A phenylalanine in a loop rich in glycine and proline is the most distinctive residue of this site on the target, a peptidylprolyl isomerase. Beside the loop lies a largely aromatic pocket. The binder is a nanobody, numbered sequentially along its chain and not by an antibody scheme. All structures here are models, and all effects on binding are predicted from them, not measured.

Target: MSELKIEKIAPGDGKTFPTVGSLVTIHYEGTLENGKKFDSSRDRGKPFQTYIGVGQVIKGWDQGIPTLSLGEKAKLTIPGPLAYGPRGFPGLIPPNATLIFEVELLGIDN

Starting binder: QVQLVESGGGLVQAGDSLRLSCAASGRTSSNPLRGWFRQALGKEREFVAVINWVMGLTYYTDSVKGRFTISRDNAKNTVYLQMNSLKPEDTAVYYCARYGDDEDDEFDPEKDVDYWGQGTQVTVSS

Here is the predicted structure of the unmutated complex.
Amino acid sequence: MSELKIEKIAPGDGKTFPTVGSLVTIHYEGTLENGKKFDSSRDRGKPFQTYIGVGQVIKGWDQGIPTLSLGEKAKLTIPGPLAYGPRGFPGLIPPNATLIFEVELLGIDN
Amino acid sequence: QVQLVESGGGLVQAGDSLRLSCAASGRTSSNPLRGWFRQALGKEREFVAVINWVMGLTYYTDSVKGRFTISRDNAKNTVYLQMNSLKPEDTAVYYCARYGDDEDDEFDPEKDVDYWGQGTQVTVSS
């Protein structure tokens, strides 16, 4: 059974965590297991914002991001069933691909 | 009930730009995919662009690459199609599309649509 893996890279404040429905602000870089980058908010020069824990993002983010405190950097290794599953995305994400995200939680708006 | 409401269409000249918007209301799918299609008079509806809002992943039909940009405002649940360098052959009714939640097969952006908006007319004169 494949599970979400979270590796902490740099600590956050250890006190402020997203709750279900929080608006979070995140920088991220996503790669396939072979190291091929498929997306990066840093390349666009603008952090990504989303409501977390409510099904607006892939399951691996909804499960992983709430475990990070404000300012934290982490690597999320997200198996296919918690990412894009059998559907993939044309030209970028193969079916059932495991995705690796380096994320930085920049803001939380409860 | 889901409603997809397109806006921003109109009559423009070749070389002009337009931005289409699609606002979604009612019960929404958990599927993060949204698309744009178009149908010119006397032709079948054709795929234009699709976006996955989480990572900004996009995919375009060849004839619009470099000219059209699909984007989404996650906070507003609104999808946009920025159309630059418009040509008369871009004349069509443009439809916003929602994709179904069937996760069993590889995603087909041309065939997996489960709901269409009402459409907005874009007319590009030479």

The loop phenylalanine is the target's Phe89, which meets the binder's Leu33 from CDR1 and Val50, Asn52, Leu57 and Tyr59 from CDR2. The binder's Met55 reaches into the pocket toward the target's Tyr28, Trp61 and Phe101, while CDR3 lies against the target's Arg87, Pro90 and Pro95. Each candidate is made from the running best, initially the starting binder, and compared with it.

The first candidate, with alanine in place of Val54 and arginine in place of Gly100, shows a predicted gain in affinity. Ala54 in CDR2 rests on the target's Val57 as valine did. In CDR3, Arg100 only grazes the target's Arg87, where glycine made a backbone hydrogen bond, and the binder's Phe107 picks up Phe89. The contacts do not reveal which replacement helps. Both carry forward.

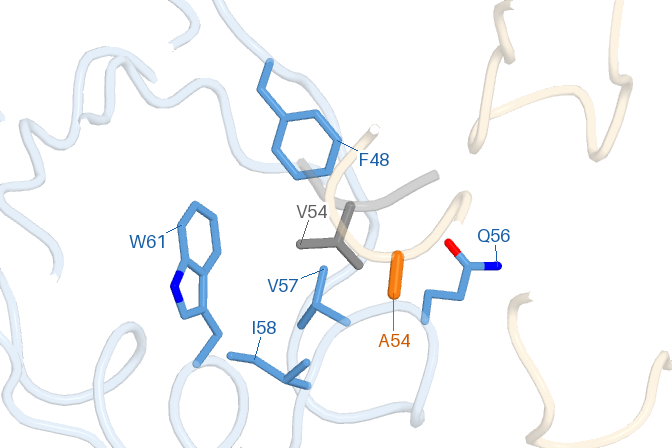
Alanine in place of Val54 near the target's Gln56, Val57 and Ile58, with the old side chain gray, the new one orange and target residues blue. These views use one predicted model apiece and draw its polar contacts as dashes; the discussion ignores those that don't recur across predictions.

Introducing valine in place of Leu33, glutamate in place of Asp101 and leucine in place of Glu103 keeps predicted affinity about where it is. The shorter Val33 gives up most of its contact with the target's Phe89. In CDR3, Glu101 loses a faint contact with Arg87, while Leu103 settles against that residue. These changes may be minor or may cancel, and the running best stays.

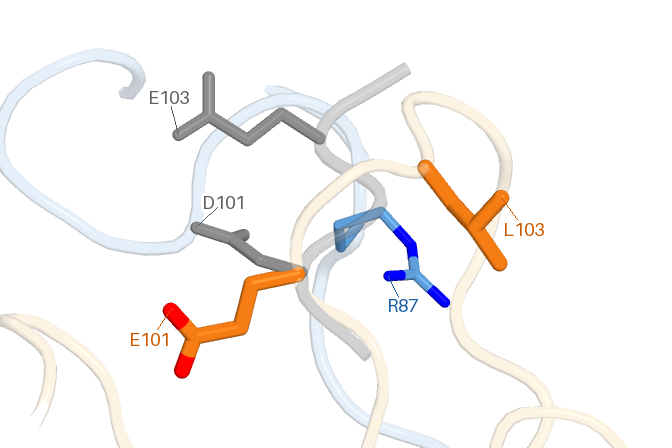
Leucine in place of Glu103 and glutamate in place of Asp101 by the target's Arg87, with the old binder laid onto the new pose.

What valine in place of Asn52, valine in place of Glu103 and phenylalanine in place of Pro109 produce is much weaker predicted binding. No reliable pose emerges. Asn52 lay against the target's Tyr84 and Phe89, Glu103 brushed Pro86 and Arg87, and Pro109 sat on Pro90. Losing a polar group near Tyr84 or a rigid proline in CDR3 could each be responsible.

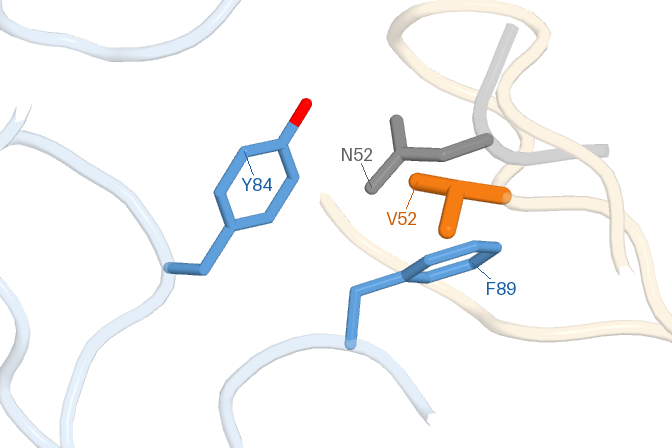
Valine in place of Asn52, with the target's Tyr84 and Phe89.

Carrying aspartate in place of Asn52, the binder forms a stronger predicted interaction than the running best. Asp52 keeps the packing on the target's Tyr84 and Phe89 and adds a hydrogen bond to Tyr84, which asparagine made in the starting binder but not in the running best. A carboxylate is a good acceptor for a tyrosine hydroxyl, which plausibly explains the gain even though the binder's Phe107 leaves Phe89. Asp52 carries forward.

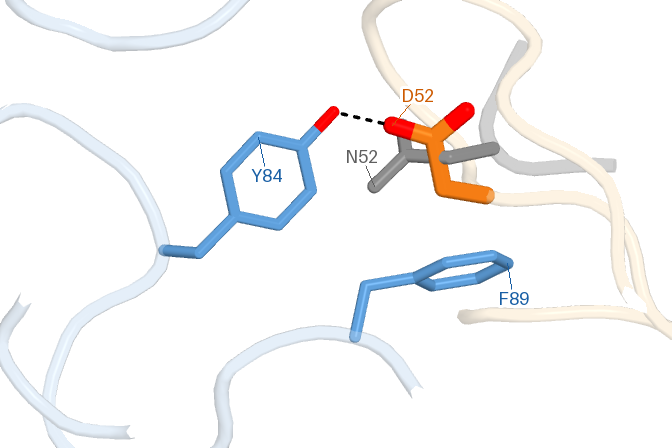
Aspartate in place of Asn52, with the target's Tyr84 and Phe89.

In comparison to the running best, the candidate with tyrosine in place of Asp102 and aspartate in place of Phe107 shows a large predicted loss of affinity. The model cannot place it with confidence. Asp102 only skimmed the target's Arg87, whereas Phe107 lay on Arg87 and Pro90 and made a backbone-to-backbone hydrogen bond with Arg87. Trading that ring for a small charged group is a likely cause, though it is not isolated.

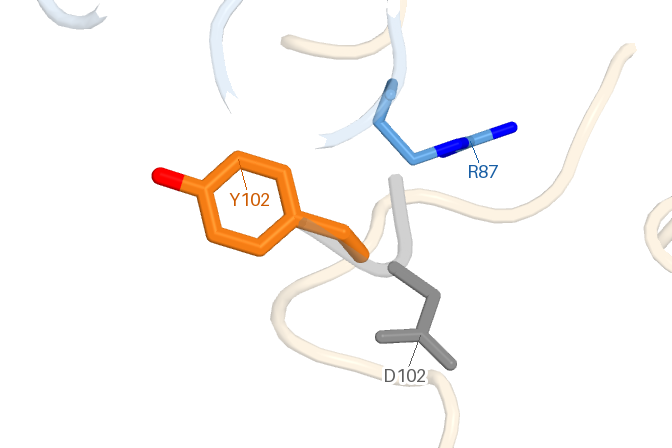
Tyrosine in place of Asp102 near the target's Arg87, with the candidate laid onto the earlier pose.

Introducing tyrosine in place of both Asp102 and Phe107 sharply lowers predicted affinity. Again there is no dependable pose, although position 107 keeps a ring that could cover the target's Arg87 and Pro90. Either the added hydroxyl fits poorly, or Tyr102, shared with the previous candidate, is harmful in itself.

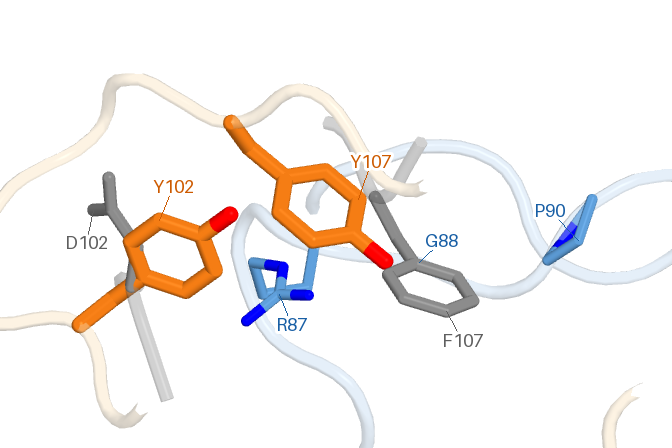
Tyrosine in place of Phe107 and Asp102 by the target's Arg87, Gly88 and Pro90, with the candidate laid onto the earlier pose.

What glutamate in place of Met55 and methionine in place of Leu57 produce is weaker predicted binding. Met55 touched the target's Tyr28, Val57, Trp61 and Tyr84. Glu55 abandons them for a salt bridge with Arg44, and the binder's Trp53 gains contact with Phe48, Ile58 and Trp61. Met57 keeps leucine's partners except Asp39. The likely lesson is that a salt bridge does not repay withdrawing a hydrophobic side chain from this pocket.

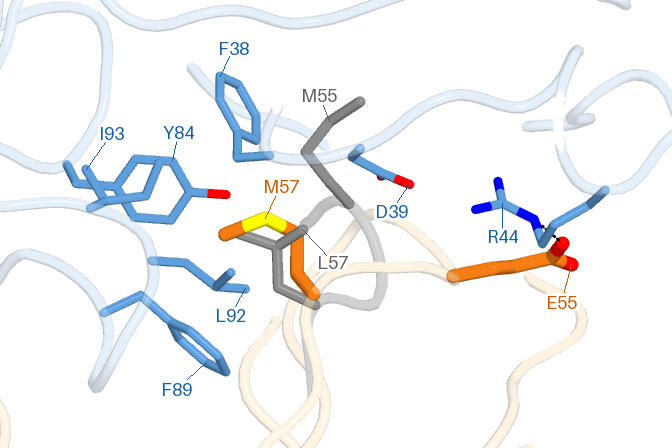
Methionine in place of Leu57 and glutamate in place of Met55, with target residues including Phe38, Arg44, Tyr84 and Phe89.

Carrying histidine in place of Tyr59, the binder forms a far weaker predicted interaction than the running best. Tyr59 in CDR2 lay across the target's Phe89 and Pro90, and with histidine the pose becomes uncertain. This lone replacement suggests that a smaller, more polar ring is a poor substitute on that nonpolar surface.

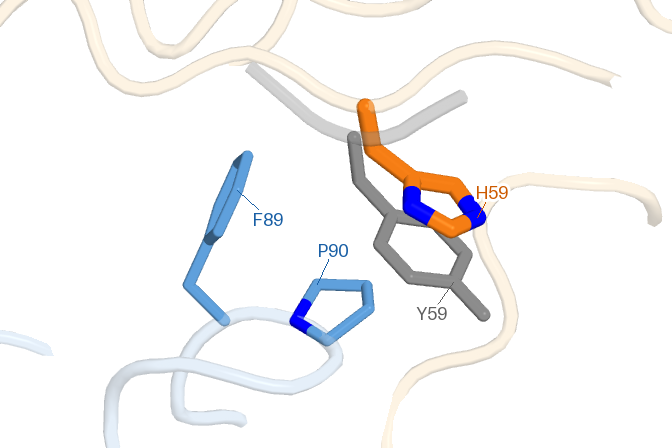
Histidine in place of Tyr59, with the target's Phe89 and Pro90.

Against the running best, the candidate with phenylalanine in place of Leu57 and glutamine in place of Thr58 shows a predicted loss of affinity. Phe57 meets the same target residues as leucine: Phe38, Asp39, Tyr84, Phe89, Leu92 and Ile93. Gln58 still grazes Phe89 but no longer Leu92. The contacts hardly explain the loss, though a rigid ring may fit this space less well.

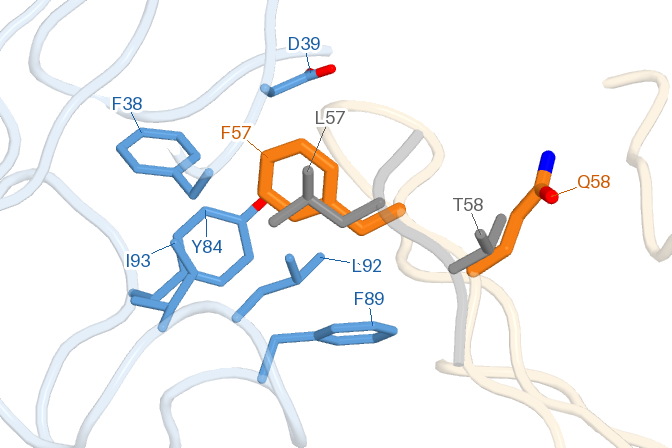
Phenylalanine in place of Leu57 and glutamine in place of Thr58, with target residues including Phe38, Phe89, Leu92 and Ile93.

Introducing glutamine in place of Phe107 greatly lowers predicted affinity. It leaves no trustworthy pose, and here position 107 changes alone. Glutamine could in principle make the same backbone hydrogen bond to the target's Arg87, so the phenyl ring's packing on Arg87 and Pro90 is probably what holds this part of CDR3 in position.

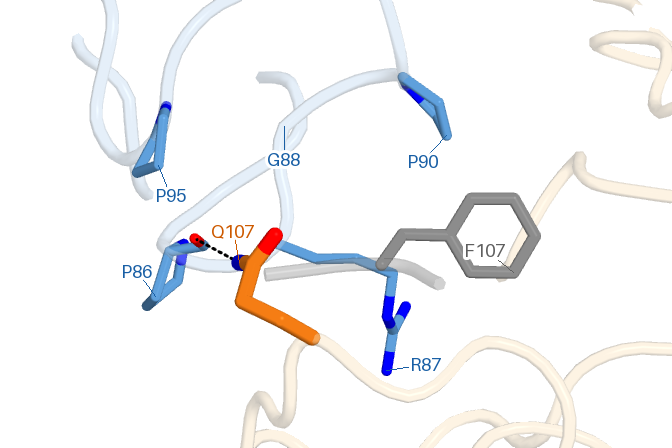
Glutamine in place of Phe107, with target residues including Arg87, Pro90 and Pro95.

What alanine in place of Asn31 produces is essentially unaltered predicted binding. Asn31 in CDR1 only brushed the target's Gly55, and alanine makes no lasting contact, so this side chain seems to contribute little. The running best stays.

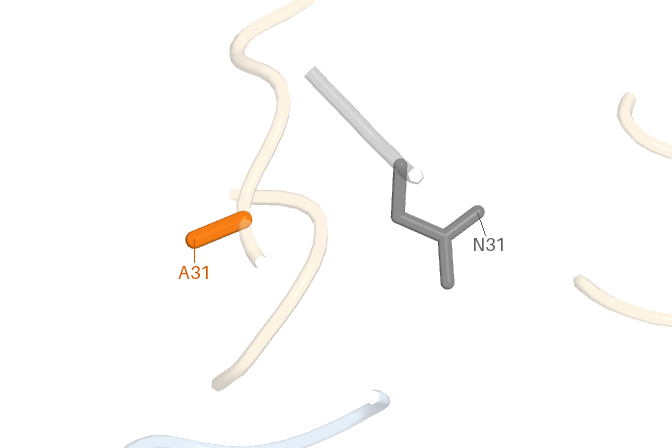
Alanine in place of Asn31, with the old binder laid onto the new pose and no target residue close enough to draw.

Carrying histidine in place of Asn31, methionine in place of Glu103 and aspartate in place of Glu106, the binder forms a weaker predicted interaction than the running best. His31 loses the faint contact with the target's Gly55, Met103 grazes Pro86 but no longer Arg87, and Asp106 still rests on Pro95. These small differences offer no clear explanation.

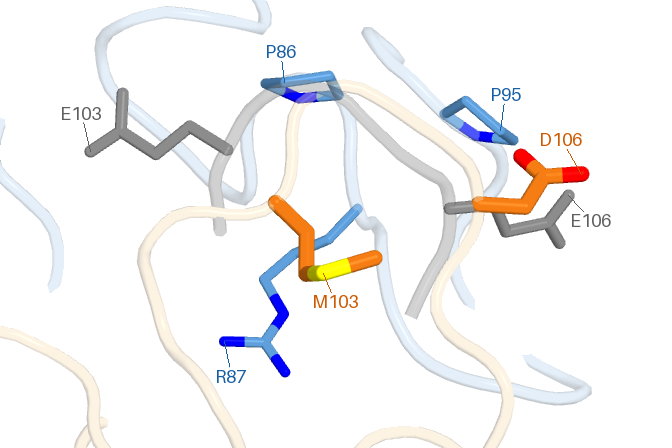
Aspartate in place of Glu106 and methionine in place of Glu103, with the target's Pro86, Arg87 and Pro95.

In comparison to the running best, the candidate with proline in place of Leu33, glycine in place of Tyr59 and isoleucine in place of Asp104 shows a predicted loss of affinity. Pro33 meets the target's Arg87 instead of Phe89, Gly59 loses Pro90 and scarcely reaches Phe89, and Ile104 skims Pro86 as aspartate did. Removing the tyrosine ring is a plausible cause, although the contacts do not say why this candidate suffers less than the one with His59.

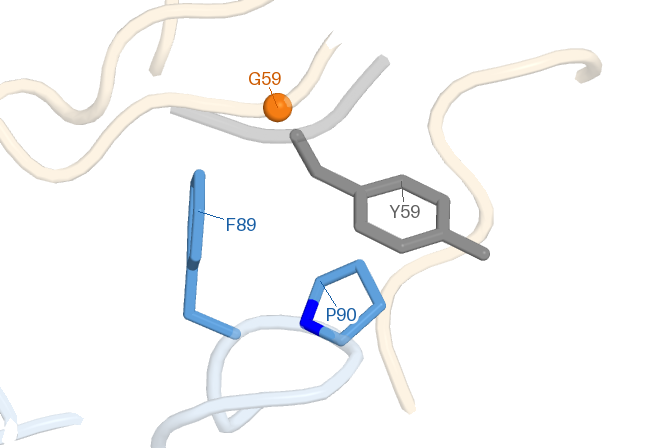
Glycine in place of Tyr59, with the target's Phe89 and Pro90.

Introducing phenylalanine in place of Met55 raises predicted affinity. The ring keeps methionine's contacts with the target's Tyr28, Trp61 and Tyr84, gives up Val57, and adds Phe48, Ile58 and Phe101. A larger aromatic side chain appears to fill this aromatic pocket more completely. Phe55 carries forward.

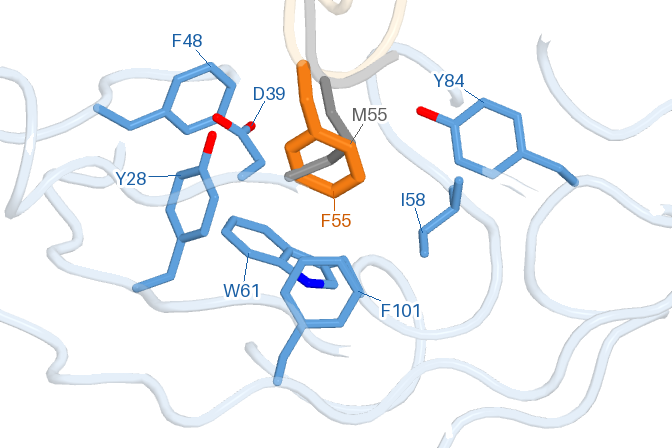
Phenylalanine in place of Met55, with target residues including Tyr28, Phe48, Trp61 and Phe101.

What leucine in place of Phe55, glycine in place of Leu57 and proline in place of Arg100 produce is much weaker predicted binding. No pose is convincing. The pocket loses its ring, the target's patch around Phe38, Leu92 and Ile93 loses the leucine that covered it, and proline constrains a backbone that was hydrogen-bonding to Arg87 in the running best. Any of these could contribute.

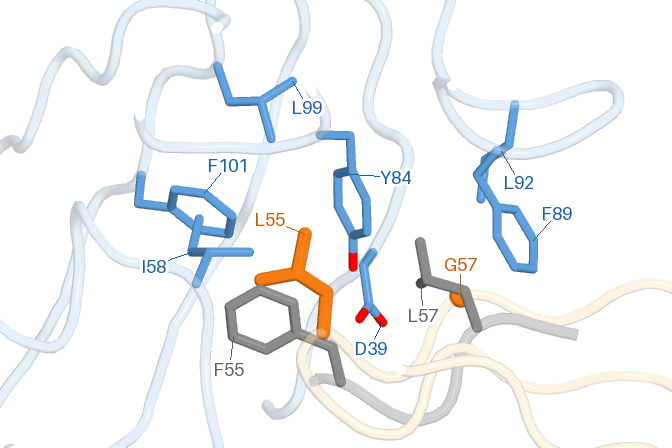
Leucine in place of Phe55 and glycine in place of Leu57, with target residues including Ile58, Tyr84, Phe89 and Phe101.

Carrying glutamate in place of Leu33, aspartate in place of Val50 and threonine in place of Asp52, the binder forms a far weaker predicted interaction than the running best. Glu33 gains a salt bridge with the target's Arg87 and Thr52 keeps the hydrogen bond to Tyr84, but the pose shifts and the binder's Phe55 loses Ile58. Both new carboxylates sit against Phe89, where nonpolar side chains were, and the cost of shielding them from water may outweigh the salt bridge.

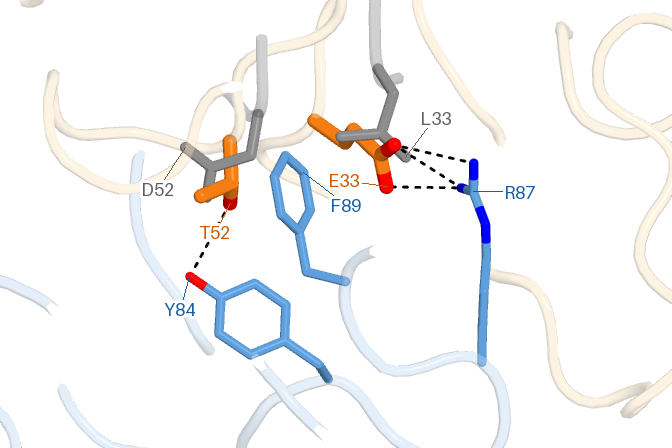
Threonine in place of Asp52 and glutamate in place of Leu33, with the target's Tyr84, Arg87 and Phe89.

Against the running best, the candidate with threonine in place of Pro32, alanine in place of Leu33 and glutamate in place of Asp52 shows a predicted gain in affinity. Position 32 stays clear of the target, Ala33 lets go of Phe89, and Glu52 retains the Tyr84 hydrogen bond and the packing on Tyr84 and Phe89. Elsewhere the binder's Trp53 gains Val57, its Phe107 regains Phe89 and its Asp112 forms a salt bridge with Arg87, while its Phe55 leaves Tyr84 and its Arg100 loses the backbone bond. The loops may be settling better, but no single replacement can be credited. All three carry forward.

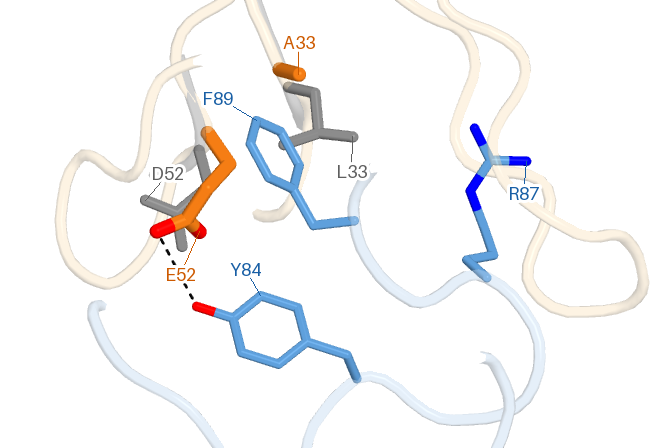
Glutamate in place of Asp52 and alanine in place of Leu33, with the target's Tyr84, Arg87 and Phe89.

Introducing valine in place of Thr58 keeps predicted affinity about the same. The two side chains are similar in shape and both only skim the target's Phe89 and Leu92, so the hydroxyl seems unimportant. Thr58 stays.

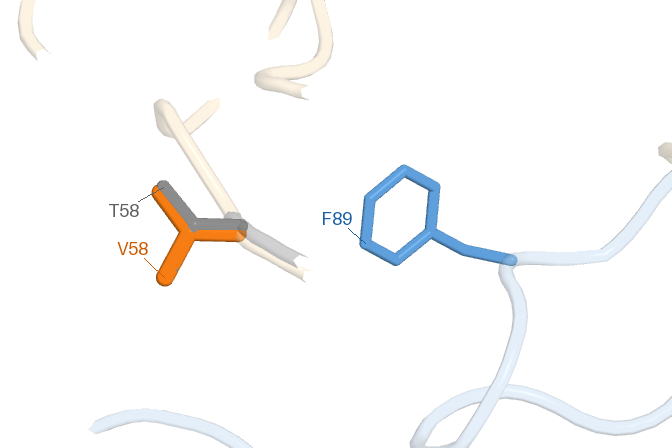
Valine in place of Thr58, with the target's Phe89.

The best design overall carries Thr32, Ala33, Glu52, Ala54, Phe55 and Arg100. Its modelled interface is confident, and it is predicted to bind far better than the starting binder.

Final binder: QVQLVESGGGLVQAGDSLRLSCAASGRTSSNTARGWFRQALGKEREFVAVIEWAFGLTYYTDSVKGRFTISRDNAKNTVYLQMNSLKPEDTAVYYCARYRDDEDDEFDPEKDVDYWGQGTQVTVSS

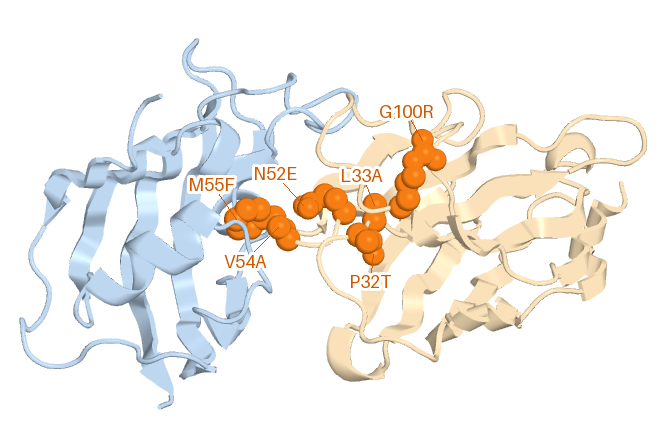
The whole final complex, with the target pale blue, the binder pale orange and the side chains that differ from the start as orange spheres.

The predictions favor a binder that fills the target's aromatic pocket and wraps its Phe89 loop. In CDR2, that means phenylalanine at 55 against the target's Tyr28, Phe48, Trp61 and Phe101, a carboxylate at 52 to hydrogen-bond with Tyr84, and tyrosine at 59 over Phe89 and Pro90. Leucine at 57 and valine at 50 are worth keeping, though neither was replaced alone. In CDR3, the predictions favor phenylalanine at 107 on the target's Arg87 and Pro90, and the best design also has Pro109 on Pro90 and Asp112 paired with Arg87. The binder's positions 31 and 58 tolerate modest replacements, and 33 need not touch the target.

The predictions argue against polar substitutes for the rings at 59 and 107 and, less directly, against charge at 55 or acidic pairs at 33 and 50. A new salt bridge is no guarantee of better predicted binding when nonpolar contact is given up to make it.